Mutating a minibinder against YALI0E09427p

The target is YALI0E09427p from Yarrowia.

Target sequence: MTITDLHSLGEFEEAIKSEELTVIKFSTKTCIPCKMIAPVYEKYSKAYKGAKYYNCDSEELVEVASMVPVSSVPTFALYKNGEIVLIVSGNGADPRKLRSGIRKYAAKDETKKPRPVTNGIKKRRRPKKIT

Starting binder, the first reference: QSEEAKMRIKKRFEEILKKEGFDSDDKIELIQFLAEGAYDSGKFSEEELVELFKQYVKQVIEKEKNQ

In silico complex, binder last:
């Protein structure tokens, strides 16, 4: 999945209202730790499909940065349903804490992976229990 | 191999940190994890990562001087 750049307060407000996890990376153009962590962030965006991933330049979108708030870069803000569920910041923002947060709040992809076909055997579903 | 390059990057980062007085185990681990991921991405060469890290350390030193 690609990471989407936020260009306005309106886009930020729409992104954070999602029931699906919204992950926002706050950065600036001159931030060296932001450059180094960017590939790890991209890796996570491809590995954990149960979330939407965004970039926000905190110098371009000052009112957005103040709302979170962003006090240092990089900062990752994780939102669900318009509310912060986790902020990862300080000392270059630990990507291990980011991964753990994404894994915790992202919807699991309960994909319908094909099972190996068994010749001549029909699978039966168990009835759901009602309690 | 790429594993040898990552070990070299880790060592080079640790040497820079120790030289500048950044001797925290947590910071060393964080930088190692960043460097491995950045290198594996193919977006950065070993030399580019070392140069970026040197620039970062320089920025930290300048920030401390401009109190």
């Amino acid at each position: 999945m690609t990471i989407t750049d936020l260009h306005s307060l309106g886009e930020f407000e729409e992104a954070i209202k999602s029931e699906e996890l919204t992950v926002i990376k706050f950065s600036t153009k001159t931030c060296i730790p932001c450059k180094m962590i960017a590939p790890v962030y991209e890796k996570y965006s491809k590995a954990y499909k149960g979330a939407k991933y965004y970039n926000c330049d905190s110098e371009e979108l000052v009112e957005v940065a103040s709302m979170v708030p962003v006090s240092s870069v990089p900062t990752f803000a994780l939102y669900k349903n318009g509310e912060i569920v986790l902020i990862v910041s300080g000392n270059g923002a630990d990507p291990r804490k980011l991964r753990s947060g994404i894994r915790k709040y992202a919807a699991k992809d309960e994909t319908k992976k094909p099972r190996p076909v068994t010749n001549g055997i029909k699978k039966r579903r168990r009835p759901k229990k009602i309690t | 191999q790429s594993e040898e390059a990552k070990m070299r990057i880790k060592k080079r980062f640790e040497e820079i940190l120790k030289k500048e007085g950044f001797d925290s185990d947590d910071k060393i681990e964080l930088i190692q994890f960043l460097a491995e991921g950045a290198y594996d991405s193919g977006k950065f060469s070993e030399e580019e990562l070392v140069e970026l890290f040197k620039q970062y350390v320089k920025q930290v030193i300048e920030k401390e001087k401009n109190q």

Every structure and binding effect here is computed rather than measured.

Problem 1. Choose one predicted label for Q to T at position 59, in the binder's helix 3: beneficial, detrimental, or neutral.

Solution. Detrimental. Q59 grazes target T30 and I32, whereas threonine rests against target P33. Binder L52 loses target I32, which may outweigh the contacts gained elsewhere. The reference stays.

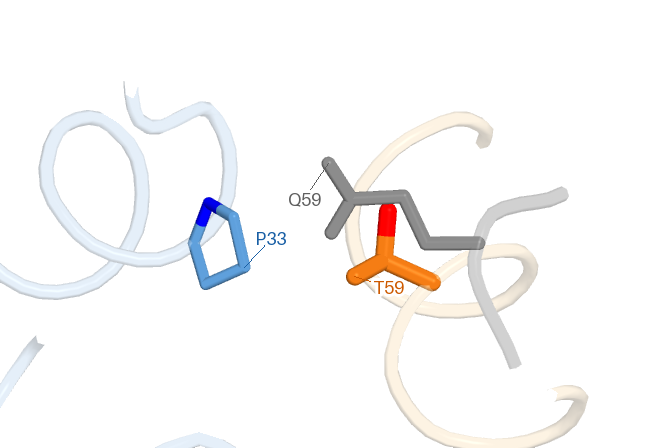
Q to T at position 59 near target P33, with the old binder overlaid on the new pose (old side chain gray, new orange, target blue). The close-ups each come from a single predicted structure, whose polar contacts are dashed; some don't hold up in repeat predictions, and the text doesn't count them.

Problem 2. Is L to R at position 30, in helix 2, likely to make the binder stickier?

Solution. Yes, likely stickier. Leucine lies against target D94 and P95; arginine instead meets target N91 and hydrogen-bonds to the neighboring G90 backbone. This loop seems to suit a polar partner. The variant becomes the reference.

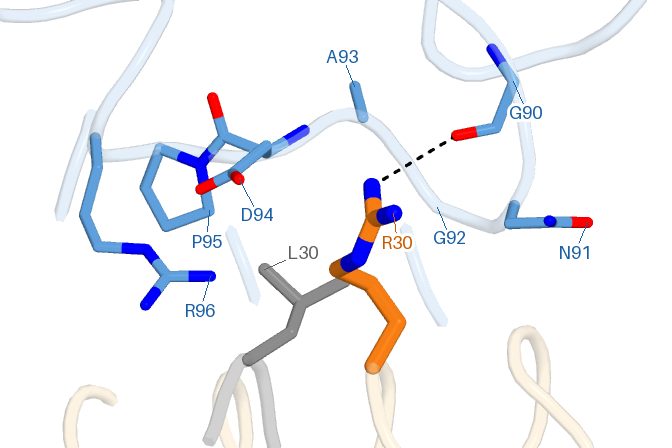
L to R at position 30, with target G90 through R96.

Problem 3. Judge L to F at position 34, in helix 2: does predicted binding drop?

Solution. Yes, sharply. Leucine nestles among target P33, M36, I37, G92 and P95. Phenylalanine loses G92 and reaches target P74 and A93, but is probably too bulky for this hydrophobic pocket. Leucine stays.

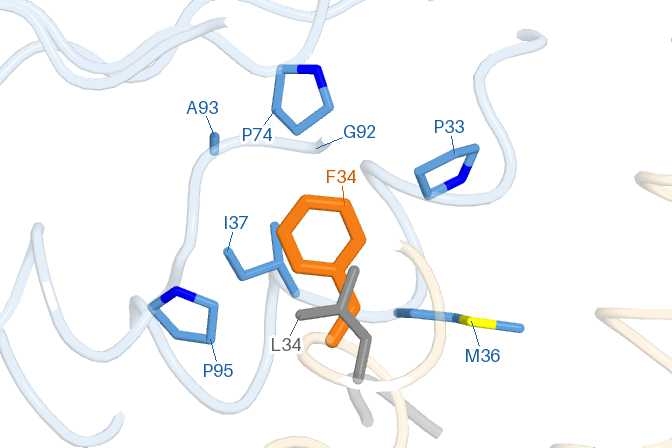
L to F at position 34, with target M36, I37, P74 and P95.

Problem 4. Predict the direction in which A to L at position 38, in helix 2, shifts affinity.

Solution. Downward; affinity likely drops steeply. Alanine touches target M36. Leucine adds target P39, but the binder shifts its pose, suggesting that the larger side chain lacks room. Despite new contacts elsewhere, the mutation is discarded.

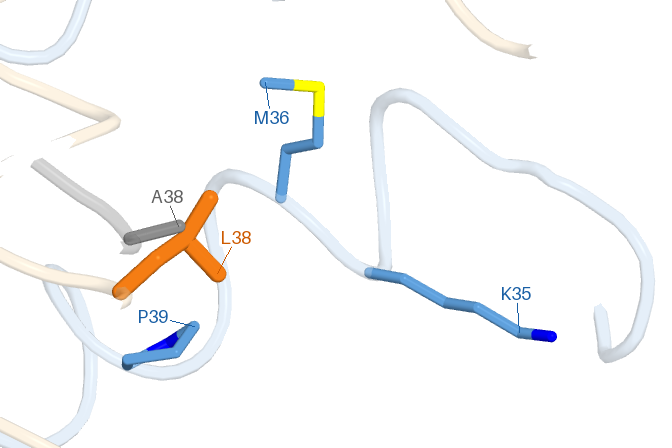
A to L at position 38, with target K35, M36 and P39.

Problem 5. Choose one predicted label for G to F at position 37, in helix 2: beneficial, detrimental, or neutral.

Solution. Beneficial. Glycine only brushes target V40, while the ring lies against target P95 and R96. Covering this surface plausibly outweighs the lost salt bridge between binder K43 and target E42. F37 joins the reference.

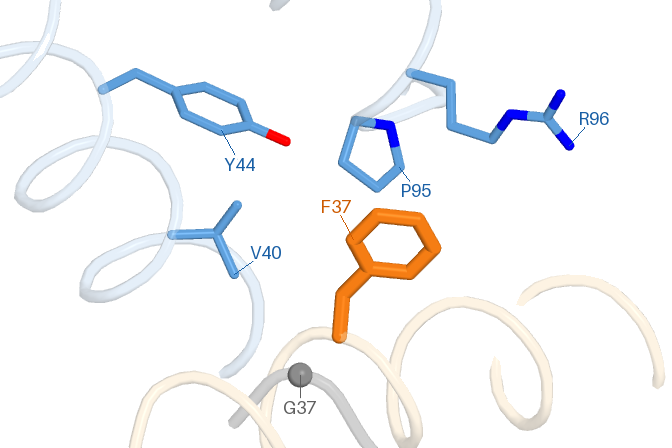
G to F at position 37, with target V40, Y44, P95 and R96.

Problem 6. Is L to V at position 49, in helix 3, likely to make the binder stickier?

Solution. No, likely less sticky. Leucine reaches target M36, but valine appears too short to hold that hydrophobic contact. The reference keeps leucine.

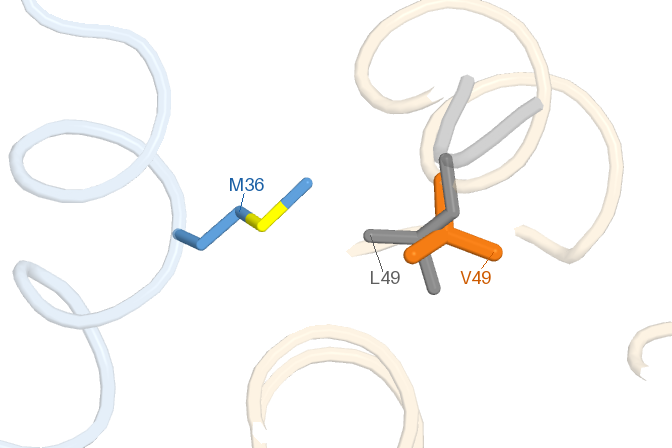
L to V at position 49, with target M36.

Problem 7. Judge L to F at position 34 with F to T at position 37: does predicted binding drop?

Solution. Yes, sharply. F34 again extends to target P74 and A93, while T37 trades target P95 and R96 for V40. Trial 3 suggests that F34 could explain the drop, but threonine's share is unknown. Neither mutation is kept.

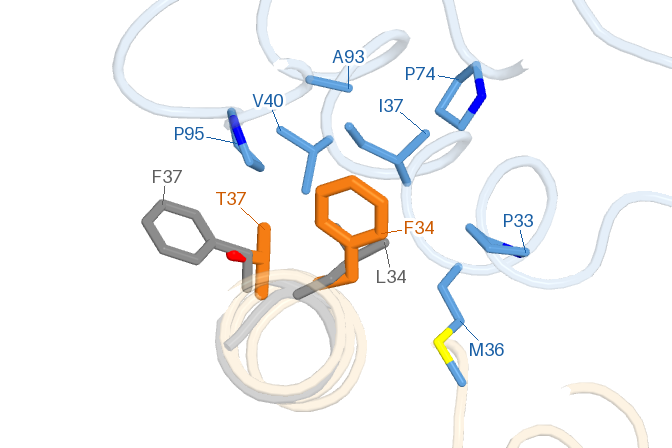
L to F at position 34 and F to T at position 37, with target V40, P74, A93 and P95.

Problem 8. Predict the direction in which L to I at position 34 shifts affinity.

Solution. Neither direction; affinity is likely about unchanged. Isoleucine retains target M36, I37 and P95, exchanging P33 for G92. Matching leucine's size and hydrophobicity seems sufficient. The reference stays.

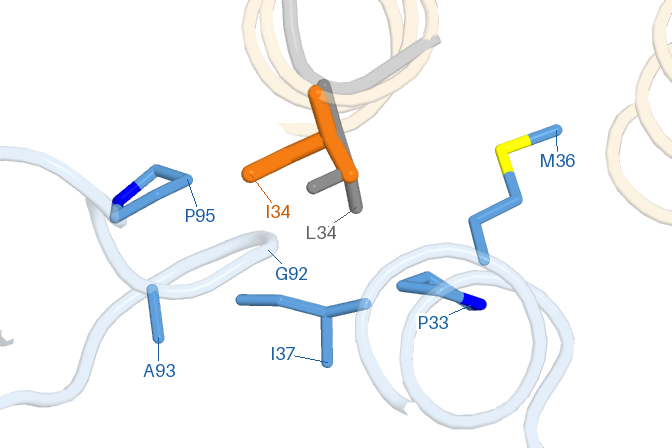
L to I at position 34, with target M36, I37, G92 and P95.

Problem 9. Choose one predicted label for F to Y at position 44, in a binder loop: beneficial, detrimental, or neutral.

Solution. Neutral. Both rings touch target P39. Tyrosine gives up target M36 but meets target K35 and hydrogen-bonds to its backbone, apparently an even trade. F44 stays.

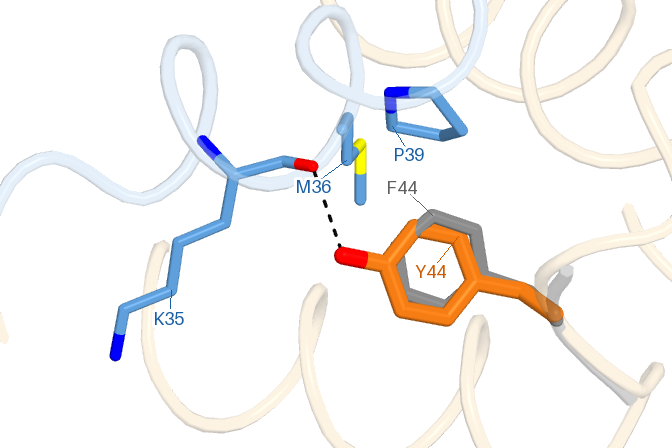
F to Y at position 44, with target K35, M36 and P39.

Problem 10. Is F to Y at position 37 likely to make the binder stickier?

Solution. No, likely much the same. Tyrosine keeps target P95 and swaps target R96 for V40. Either aromatic ring seems able to cover the proline. F37 stays.

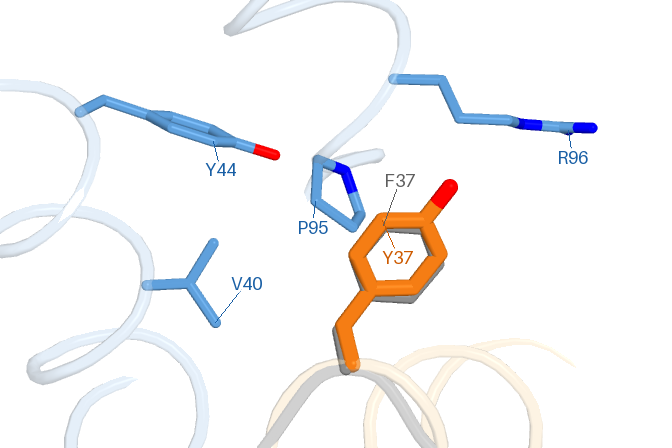
F to Y at position 37, with target V40, Y44, P95 and R96.

Problem 11. Judge R to T at position 30 with S to T at position 41, both in helix 2: does predicted binding drop?

Solution. No, it holds steady. T30 loses arginine's hydrogen bond, which in this reference goes to target N91, but touches N91 and G92. T41 keeps target P39 and adds V40. These effects may cancel, or each may be small. Neither mutation is kept.

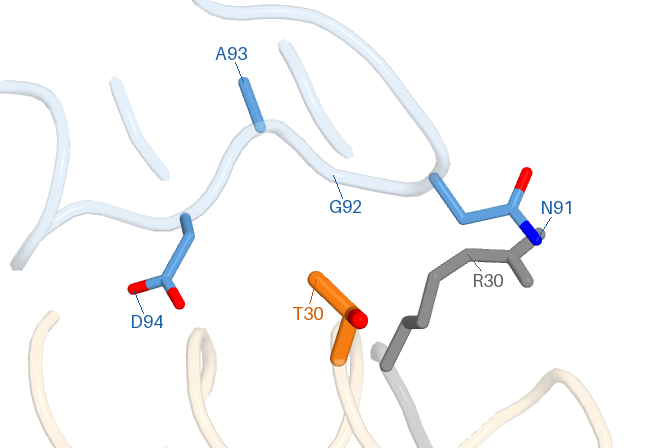
R to T at position 30, with target N91 through D94.

Problem 12. Predict the direction in which L to K at position 34 with A to G at position 35, both in helix 2, shifts affinity.

Solution. Downward; affinity likely falls greatly. Lysine abandons leucine's hydrophobic pocket and merely skims target R96. A35 has no lasting target contact, and glycine only brushes target M36. Burying a charge is costly and glycine can loosen a helix, so either may contribute. Both are discarded.

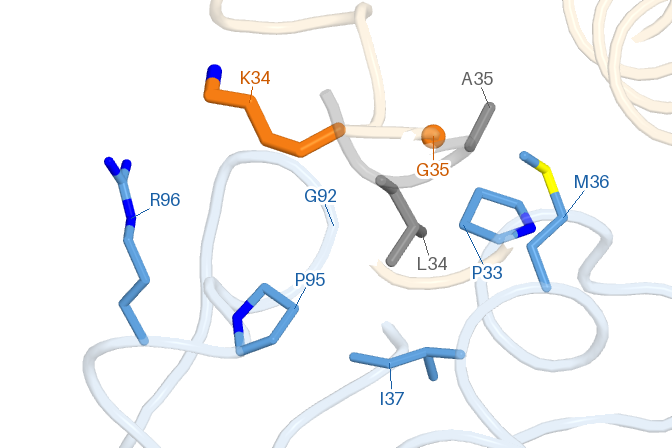
L to K at position 34 and A to G at position 35, with target M36, I37, P95 and R96.

Problem 13. Choose one predicted label for K to R at position 27 with R to N at position 30, both in helix 2: beneficial, detrimental, or neutral.

Solution. Beneficial. K27 has no stable target partner, while R27 lightly touches target N91. Like the arginine it replaces, N30 rests against N91 and hydrogen-bonds to it, in this case through the target's backbone. The pair may fit this loop better, though neither mutation can be credited alone. Both enter the reference.

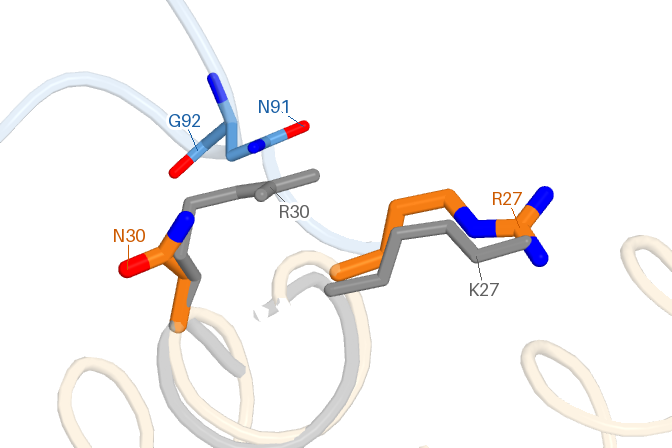
K to R at position 27 and R to N at position 30, with target N91 and G92.

Problem 14. Is F to L at position 33, in helix 2, likely to make the binder stickier?

Solution. No, likely about unchanged. Both side chains lean on target R96, so an aromatic ring seems unnecessary here. The reference keeps F33.

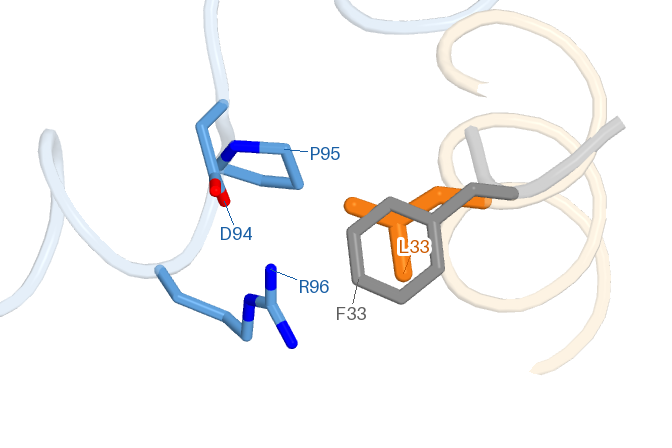
F to L at position 33, with target D94, P95 and R96.

Problem 15. Judge Y to Q at position 56, in helix 3: does predicted binding drop?

Solution. Yes, it drops. Both residues contact target I32 and P33, but a flexible amide probably covers them less well than a ring. Binder S41 also loses target P39, and binder L52 loses target M36. Y56 stays.

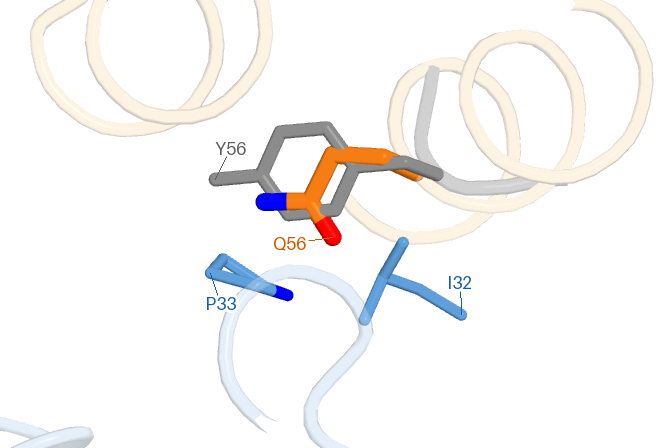
Y to Q at position 56 near target I32 and P33, with the old binder overlaid on the new pose.

Problem 16. Predict the direction in which D to P at position 26, in helix 2, with Q to E at position 59 shifts affinity.

Solution. Downward; affinity likely drops. Position 26 grazes target N91 either way. In this reference Q59 hydrogen-bonds to the backbone of target T30, whereas glutamate only brushes target I32. Losing that bond may matter, as may proline's constraint on the helix; the trial cannot separate them. Neither mutation is kept.

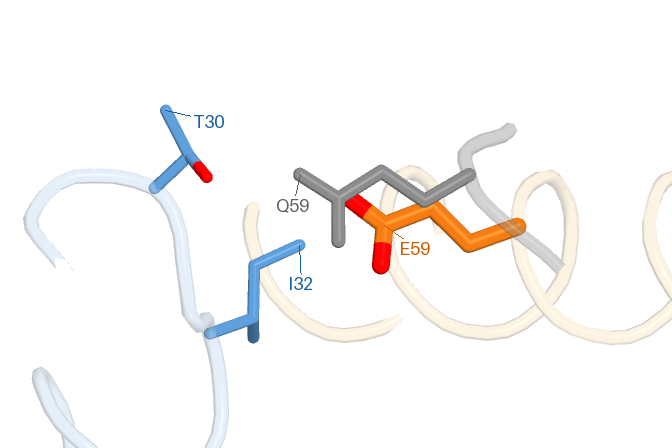
Q to E at position 59, with target T30 and I32.

The best design comes from trial 13. Relative to the start, it carries K to R at position 27, L to N at position 30 and G to F at position 37. It is predicted to bind far better, with a confidently modelled interface.

Final sequence: QSEEAKMRIKKRFEEILKKEGFDSDDRIENIQFLAEFAYDSGKFSEEELVELFKQYVKQVIEKEKNQ

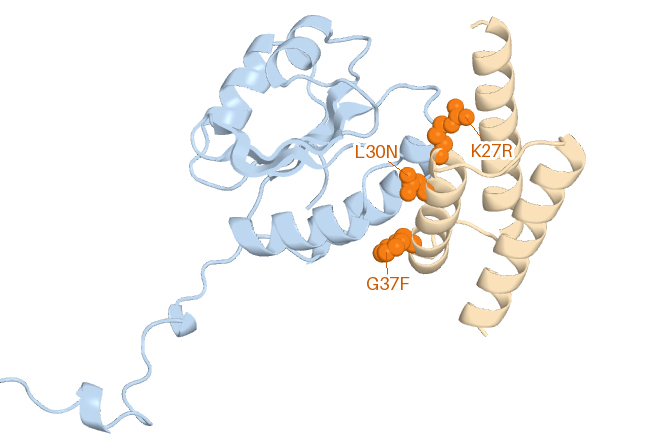
The final complex, with the target pale blue, the binder pale orange and side chains that differ from the start as orange spheres.

The predictions favor a closely fitted hydrophobic center. Binder position 34 suits leucine or isoleucine against target M36, I37 and P95. Around target M36, the binder does better with a small alanine at 38 and leucine's reach at 49. Aromatic rings are favored at binder position 37, over target P95, and at 56, over target I32 and P33. Binder position 33 accepts phenylalanine or leucine, and 44 phenylalanine or tyrosine.

At the edges, the predictions favor polar side chains: binder N30 together with R27 near target N91, and binder Q59 near the backbone of target T30. They disfavor extra bulk at binder positions 34 and 38, shortening 49, and replacing the ring at 56 with an amide. The pairings of K34 with G35 and P26 with E59 are also predicted to weaken the binder's hold.